Side-chain requirements of a nanobody designed against UPF0102 protein DIC20_01105

The site on the bacterial UPF0102 protein DIC20_01105 posed a problem of mixed chemistry. It combined a strand with polar backbone groups, a helix bearing both nonpolar and charged side chains, and a loop with aromatic residues. A binder had to cover the nonpolar surfaces while replacing the hydrogen bonds that polar groups would otherwise make with water.

The target sequence was: MPELSNRLDIGKKGEELVVQWLKKNGYKIVAQNYRSCRGEIDIIAQKNEICTFIEVKRRKSSYFALSEVITKSKQQKITFTAQKFMSERPIHSYAYRFDVALVEGLEGSETITYIEQAFRDERFSY

The starting nanobody sequence was: QVQLVESGGGLVQAGGSLRLSCVVSGSSFSKSNLGWYRQAPGKQRELVAAIDTRGGTVYVDSVKGRFTISKDNAKKTVYLQMNSLKPEDTADYFCNLLTYTVSEEPVWGQGTQVTVSS

Co-folded model of the target and the binder:
């Protein structure tokens, strides 16, 4: 039981590290773990009137491959869920962006690889 | 404190080539993932290419086959070779570290302007 709880805590701890890093960098957190019938967005945040949808991945090693991090199927689920969010929330933004955060390393020495606009969806032109 | 100095931009005709350079100081260059971004007037900054600590590369579709990212760890320099340039490549180009500790903030240089005339 403690090992399963620790694994769930590690996943949530990775997301929380990104939240704290985003706040330090001037983002306001709008939502976390926002769900639709087709998918989930880990973090929704806003800075300078840009609404950002952020996927968080926890990695053991610093392997870097954008196509492997976010598949086309996952991109479609994220953009669908983002559209549901925009239809339900009266947040006025000039632009929308899809970012990826990769959390790597041991507790207390984590690093974040942050990729602004890691993919585009043609329906979200700016 | 990290400093990034981009260079190599300029005015070039469509179909031409440019090589951008970015010297990075104040970091563990060889232990960082690195990227080139661009920002066209009135647009958001977007990733163009990235290189990981093992030399693996990724490119956005619009530049794939035309642009090449590379690095020289000894010179702490990341490069972007841009071939077959198009007017839509016109932008300010920035390099950056992609990897941060949880207490660090992104630091951006002044960038280098690339203008591609038709």
């Amino acid at each position: 039981m403690p090992e399963l709880s620790n694994r769930l805590d590690i996943g949530k701890k990775g997301e929380e590290l990104v939240v704290q890093w985003l706040k330090k960098n001037g983002y306001k957190i709008v939502a976390q773990n926002y769900r639709s019938c087709r998918g989930e967005i880990d973090i929704i945040a806003q800075k300078n009137e840009i609404c950002t949808f952020i996927e968080v991945k926890r990695r053991k090693s610093s392997y870097f491959a954008l196509s492997e991090v976010i598949t086309k199927s996952k991109q479609q689920k994220i953009t669908f869920t983002a559209q549901k969010f925009m239809s339900e929330r009266p947040i006025h933004s000039y632009a929308y962006r899809f970012d990826v955060a990769l959390v790597e390393g041991l507790e207390g020495s984590e690093t974040i690889t942050y990729i602004e606009q890691a993919f585009r969806d043609e329906r979200f032109s700016y | 404190q990290v400093q990034l100095v981009e260079s190599g931009g300029g005015l070039v005709q469509a179909g031409g080539s440019l090589r951008l350079s970015c010297v990075v100081s104040g970091s563990s260059f060889s232990k960082s993932n690195l990227g080139w971004y661009r920002q066209a007037p009135g647009k958001q900054r977007e990733l163009v290419a990235a290189i990981d600590t093992r030399g693996g590369t990724v490119y956005v579709d619009s530049v794939k086959g035309r642009f090449t990212i590379s690095k020289d760890n000894a010179k702490k320099t990341v490069y972007l070779q841009m071939n077959s340039l198009k007017p839509e490549d016109t932008a300010d180009y920035f390099c950056n570290l992609l990897t941060y500790t949880v207490s660090e903030e992104p630091v951006w240089g002044q960038g280098t302007q690339v203008t591609v005339s038709s």

All structures were modelled, and every effect on binding came from a computed interface score rather than an experiment. Residues were numbered sequentially along each chain, not by an antibody scheme.

In the starting model, CDR3 ran along the target strand, with binder Leu98 and Tyr100 forming main-chain hydrogen bonds to target Tyr114 and Ile112. Binder residues 104 to 106 met the helix around target Trp21, Lys24 and Asn25, while CDR2 covered target loop residues Tyr63, Phe64 and Leu66. A script chose the substitutions, and each mutant was built on and compared with the best design so far, termed the current lead.

The mutant p.Val58Ile + p.Glu105Thr outperformed the starting design in silico and became the current lead. In CDR2, Val58 had rested against target Phe64 and Leu66, whereas the larger isoleucine lay against Leu66 and Ser67. In CDR3, Thr105 kept the glutamate's contacts with target Lys24 and Asn25, suggesting that a negative charge was dispensable beside that lysine. The gain could not be assigned to either substitution alone.

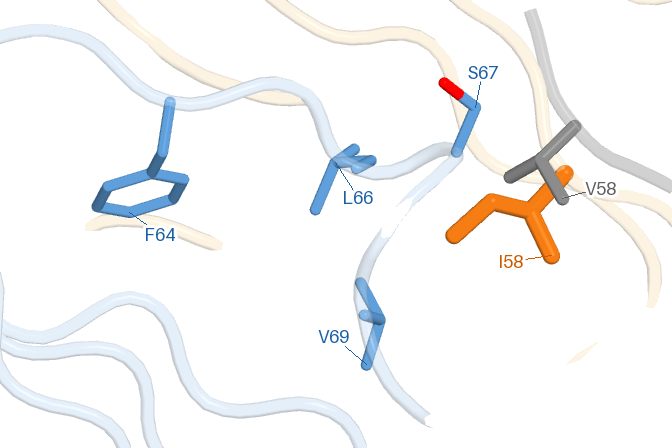
Binder p.Val58Ile, with the old side chain in gray, the new one in orange, and target Phe64, Leu66, Ser67 and Val69 in blue. Only one of the repeated predictions is pictured each time, with dashes for its possible hydrogen bonds; the text goes by what most predictions agree on, which may be fewer bonds.

With p.Thr101Arg, the design was about level with the current lead by the score, and the substitution was not kept. Threonine and arginine alike only grazed target Trp21, Glu110 and Thr111 from this CDR3 position, so the added charge apparently found no firm partner.

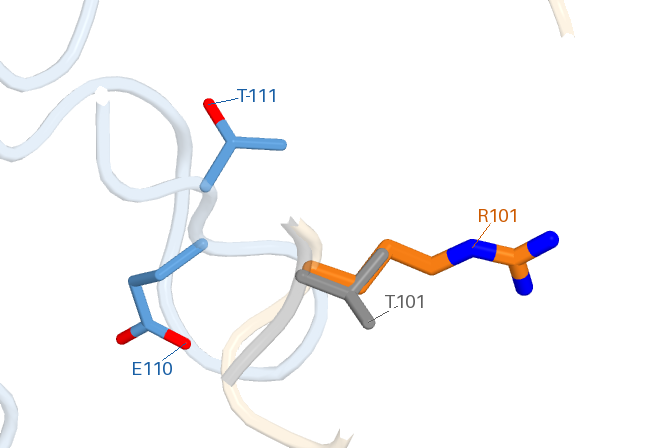
Binder p.Thr101Arg beside target Glu110 and Thr111.

The CDR3 pair p.Thr99Val + p.Val102Lys came out far behind in the prediction and was discarded. Binder Thr99 had touched target Thr111 and hydrogen-bonded to Thr113, and binder Val102 had leaned on target Leu17. The mutant could not be placed reliably on the target. Removing a bonded hydroxyl and bringing a charge toward a leucine were both plausible causes.

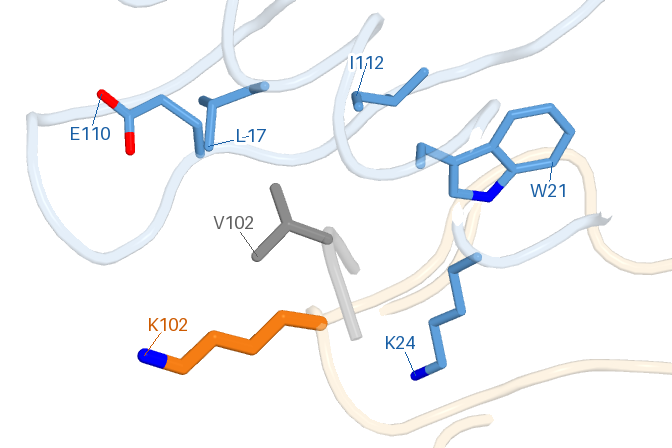
Binder p.Val102Lys with target Leu17, Trp21, Lys24, Glu110 and Ile112.

Combining p.Ile51Phe + p.Thr101Trp gave a mutant that was greatly inferior by the score, and the current lead stood. Ile51 in CDR2 had only brushed target Leu66, and binder Thr101 was similarly peripheral. No dependable binding geometry emerged, so the cause remained uncertain, although either bulky ring might have disturbed the binder's own loops.

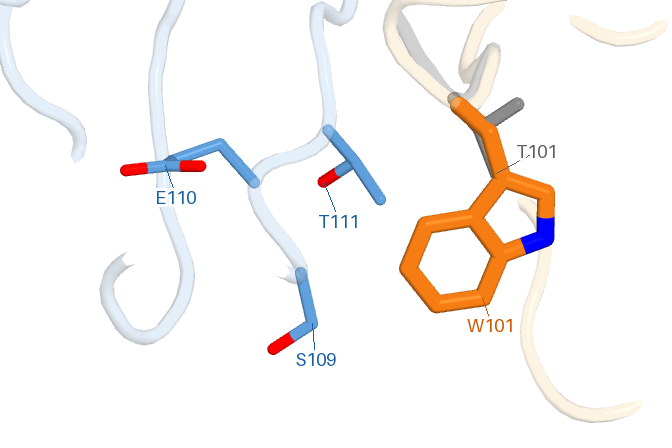
Binder p.Thr101Trp near target Ser109, Glu110 and Thr111.

The mutant p.Arg54Leu + p.Pro106Tyr underperformed in silico and was set aside. Binder Arg54 had lain against target Tyr63, whereas leucine found no persistent partner. Binder Tyr106 kept the proline's contact with target Trp21, reached Tyr114, and hydrogen-bonded to Glu116 and, through its backbone, to Asn25. Either the loss in CDR2 outweighed these additions, or the tyrosine fitted less well than its contacts implied.

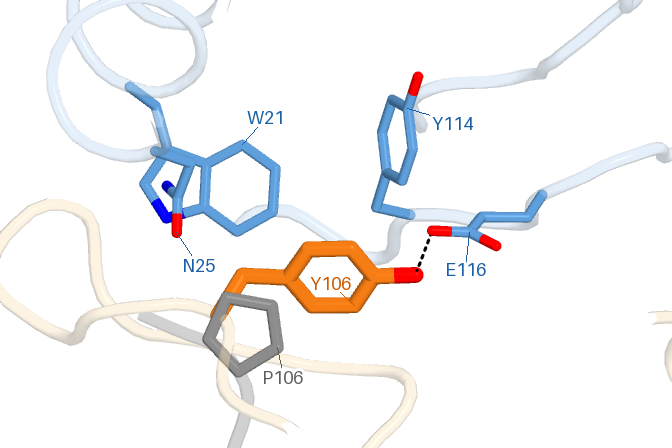
Binder p.Pro106Tyr among target Trp21, Asn25, Tyr114 and Glu116.

The single substitution p.Pro106Met came out ahead in the prediction and was carried forward. Methionine preserved the contact with target Trp21, extended to Tyr114 and made a backbone hydrogen bond to Asn25. Its flexible, nonpolar side chain probably suited the aromatic rings, and replacing proline also supplied a backbone NH able to donate a hydrogen bond.

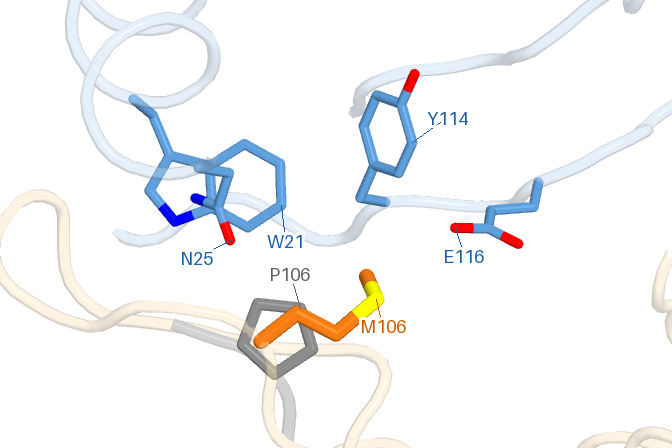
Binder p.Pro106Met among target Trp21, Asn25, Tyr114 and Glu116.

Against this new lead, p.Asp52Ile + p.Tyr100Gln was inferior by the score and was dropped. Position 52 in CDR2 exchanged target Phe64 for Arg59, while binder Gln100 retained the tyrosine's contact with target Trp21 and its backbone pairing with Ile112. CDR3 gained contacts with target Gln20 and Asn25, but binder Asn33 left target Phe64, binder Arg54 left target Tyr63, and binder Thr99 lost its hydrogen bond to target Thr113. This pattern suggested a broad shift of the interface, which either substitution could have caused.

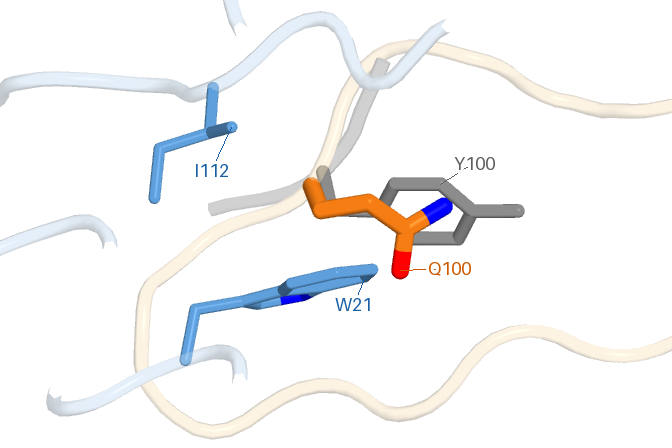
Binder p.Tyr100Gln with target Trp21 and Ile112.

The pair p.Arg54Lys + p.Ser103Pro came out behind in the prediction, and neither was retained. Lysine still met target Tyr63, and proline in CDR3 pressed on target Lys24, which serine had only skimmed. However, binder Asn33 lost target Phe64 and binder Val102 lost target Glu110. A stiffer CDR3, or the absence of arginine's flat guanidinium group beside the tyrosine ring, might have been responsible.

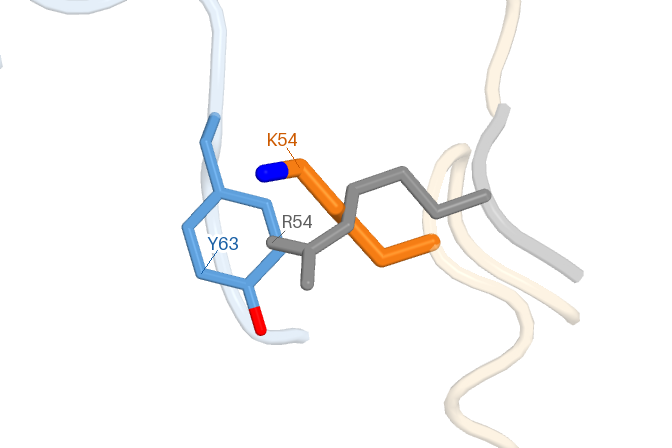
Binder p.Arg54Lys beside target Tyr63.

The mutant p.Asn33Pro + p.Thr101Arg was superior by the score, and both substitutions entered the current lead. In CDR1, Asn33 had touched target Phe64 and hydrogen-bonded to Thr113, whereas proline simply rested on Thr113. Binder Asp52 meanwhile shifted from target Phe64 to Tyr63. Because binder Arg101 remained peripheral and had been neutral alone, proline was the likelier source of the gain, perhaps by restraining CDR1.

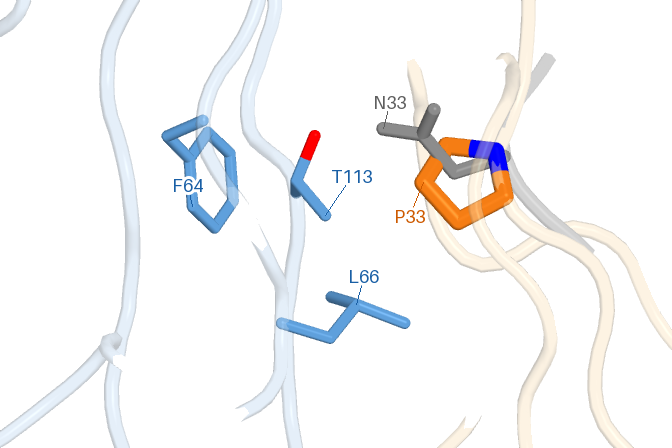
Binder p.Asn33Pro with target Phe64, Leu66 and Thr113.

Introducing p.Glu104Phe made the design underperform severely in silico, so glutamate stayed. Both residues hydrogen-bonded to target Trp21 through the CDR3 backbone. Nearby, binder Val102 lost target Leu17 and gained a main-chain bond to Glu110. These modest changes did not explain so large a penalty, though a hydrophobic ring may have been poorly suited to a position facing away from the target.

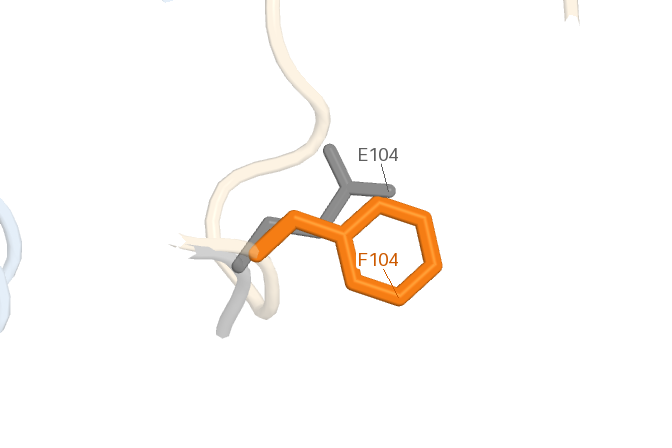
Binder p.Glu104Phe, with no target residue close enough to be drawn.

The p.Leu98Phe mutant performed about as well as the current lead in silico and was not adopted. Phenylalanine maintained the backbone pairing with target Tyr114 and added contact with Ile115. Binder Pro33 reached target Phe64, and framework Tyr37 and Leu47 gained hydrogen bonds to target Glu116 and Gln117, respectively. These gains may have been offset by lost packing between binder Asp52 and target Tyr63, and between binder Val102 and target Leu17.

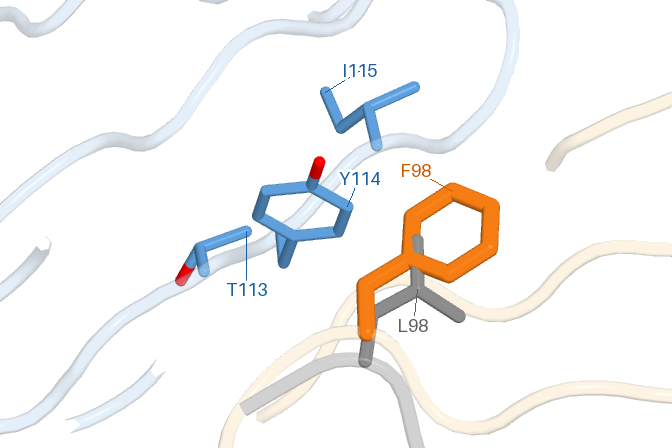
Binder p.Leu98Phe alongside target Thr113, Tyr114 and Ile115.

The substitution p.Ser103Gly left the prediction essentially unchanged, and serine was kept. Neither residue had more than a glancing contact with target Lys24, which suggested that the serine hydroxyl contributed little.

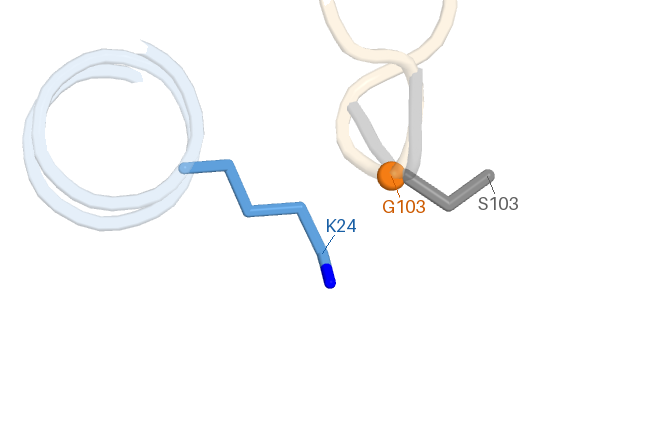
Binder p.Ser103Gly near target Lys24.

In CDR2, p.Asp52Tyr proved far inferior by the score and was rejected. Aspartate had fitted against target Tyr63 and Leu66, hydrogen-bonding to the former and to the backbone of the latter. Tyrosine instead lay against target Tyr63 and Phe64 and bonded to the Phe64 backbone. Binder Ile58 also gained target Phe64, and binder Val102 paired with the backbone of target Glu110. The extra aromatic contact apparently could not replace a short carboxylate matched to the loop's hydrogen-bond donors.

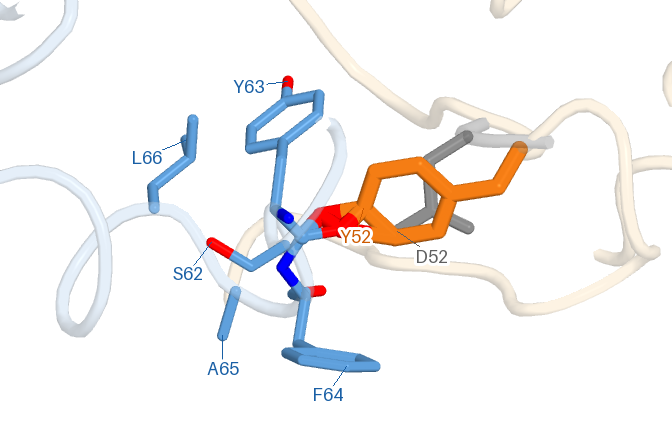
Binder p.Asp52Tyr with target Ser62, Tyr63, Phe64, Ala65 and Leu66.

With p.Arg54Phe + p.Thr105Leu, the design came out far behind in the prediction, leaving the current lead in place. Binder Leu105 touched target Asn25 as well as Lys24, and binder Val102 again paired with target Glu110. Binder Phe54, however, made no lasting contact, and target Tyr63 lost its packing against both binder positions 52 and 54. The resemblance to the leucine variant at 54 pointed to the loss of arginine, although neither mutant isolated it.

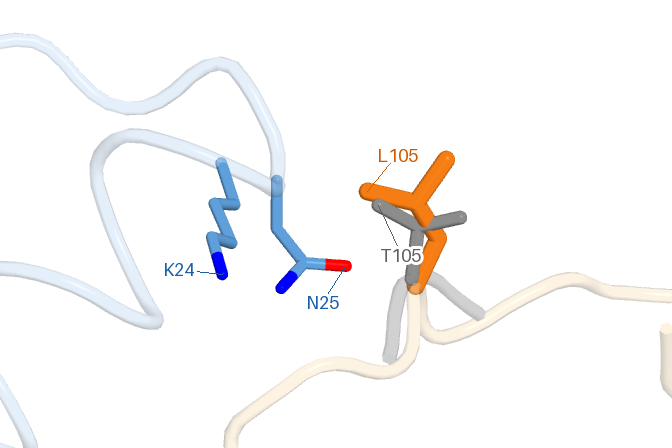
Binder p.Thr105Leu beside target Lys24 and Asn25.

The mutant p.Thr105Pro outperformed the current lead in silico and replaced it. Proline sat against target Lys24, as threonine had. Binder Pro33 gained target Leu66, framework Gln44 hydrogen-bonded to target Asn48, and binder Val102 paired with target Glu110, while binder Tyr100 lost its packing against target Trp21. Proline may have held CDR3 in a favorable shape. The Glu110 pairing was unlikely to be the whole explanation, since it had also appeared in much poorer mutants.

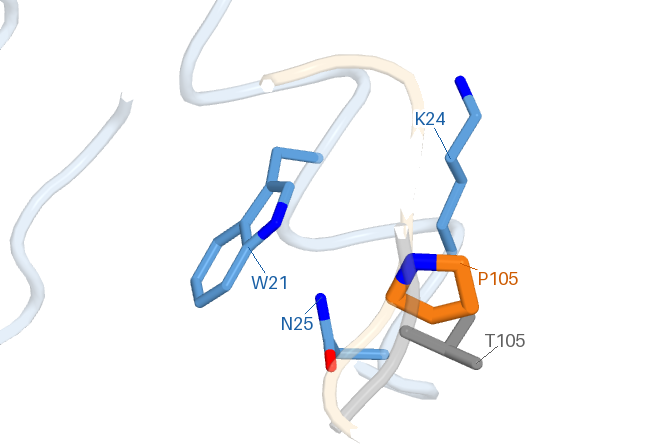
Binder p.Thr105Pro with target Trp21, Lys24 and Asn25.

Tested alone, p.Val102Lys underperformed in silico and was not kept. Valine had nestled among target Leu17, Glu110, Thr111 and Ile112. Lysine kept the Leu17 contact and the backbone pairing, reached target Gly108 and formed a salt bridge with Glu110, but gave up Thr111 and Ile112. The contacts newly gained by binder Pro33 and Gln44 also disappeared. Compact nonpolar packing thus seemed more valuable here than an ion pair.

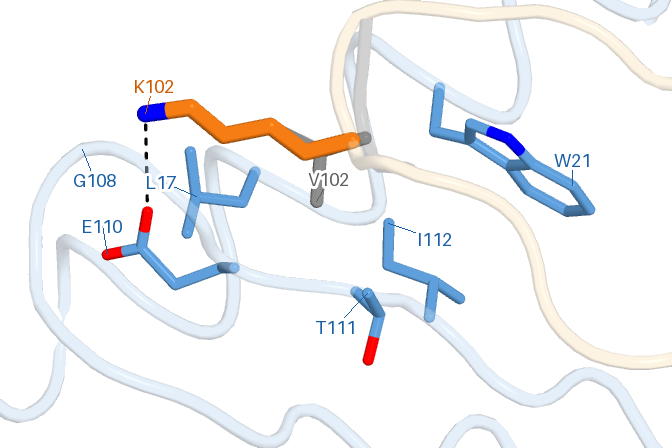
Binder p.Val102Lys among target Leu17, Trp21, Gly108, Glu110, Thr111 and Ile112.

The CDR2 substitution p.Thr53Ile roughly tied with the current lead by the score and was not carried forward. Isoleucine settled against target Tyr63, which threonine had scarcely reached, but the added contact brought no evident gain in predicted binding.

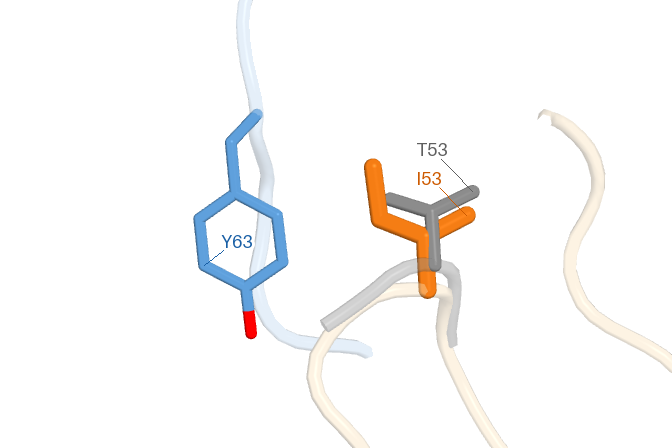
Binder p.Thr53Ile beside target Tyr63.

The best design overall carried p.Asn33Pro + p.Val58Ile + p.Thr101Arg + p.Glu105Pro + p.Pro106Met. It came out far ahead of the starting nanobody in the prediction, and its interface was modelled with confidence.

Its sequence was: QVQLVESGGGLVQAGGSLRLSCVVSGSSFSKSPLGWYRQAPGKQRELVAAIDTRGGTIYVDSVKGRFTISKDNAKKTVYLQMNSLKPEDTADYFCNLLTYRVSEPMVWGQGTQVTVSS

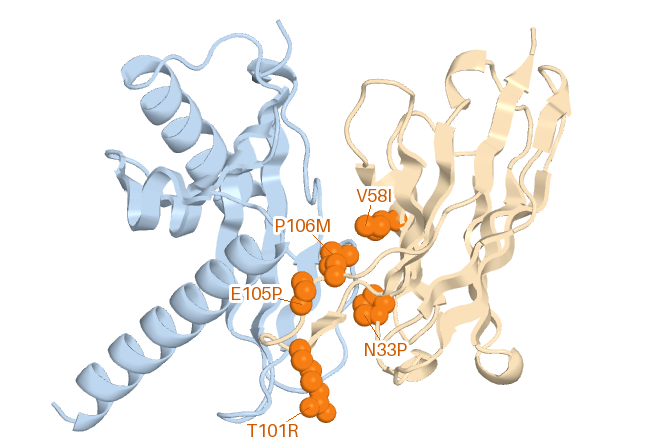
The whole final complex, with the target in pale blue, the binder in pale orange and the side chains that differ from the start as orange spheres.

Taken together, the predictions favored a binder whose CDR3 backbone paired through positions 98, 100 and 102 with target Tyr114, Ile112 and Glu110. Along this stretch, compact valine was preferred to lysine at binder position 102, and binder Thr99 supplied a hydrogen bond to target Thr113, although its value was never tested alone. Against the target helix, the favored binder residues were glutamate at 104, rigid proline at 105 and flexible, nonpolar methionine at 106, beside target Trp21. At the target loop, the predictions favored a short hydrogen-bond acceptor, aspartate, at binder position 52. Binder Pro33, Arg54 and Ile58 completed that surface, with support only from paired substitutions.

The predictions tolerated phenylalanine at binder position 98, arginine at 101, glycine at 103 and isoleucine at 53 without rewarding them. They argued most clearly against tyrosine at 52 and phenylalanine at 104, and less directly against replacing Arg54 or adding large rings at 51 and 101 together. More contacts did not reliably improve predicted binding, which tended to benefit instead from modest nonpolar side chains and selectively placed prolines that preserved the strand pairing and the hold on target Tyr63.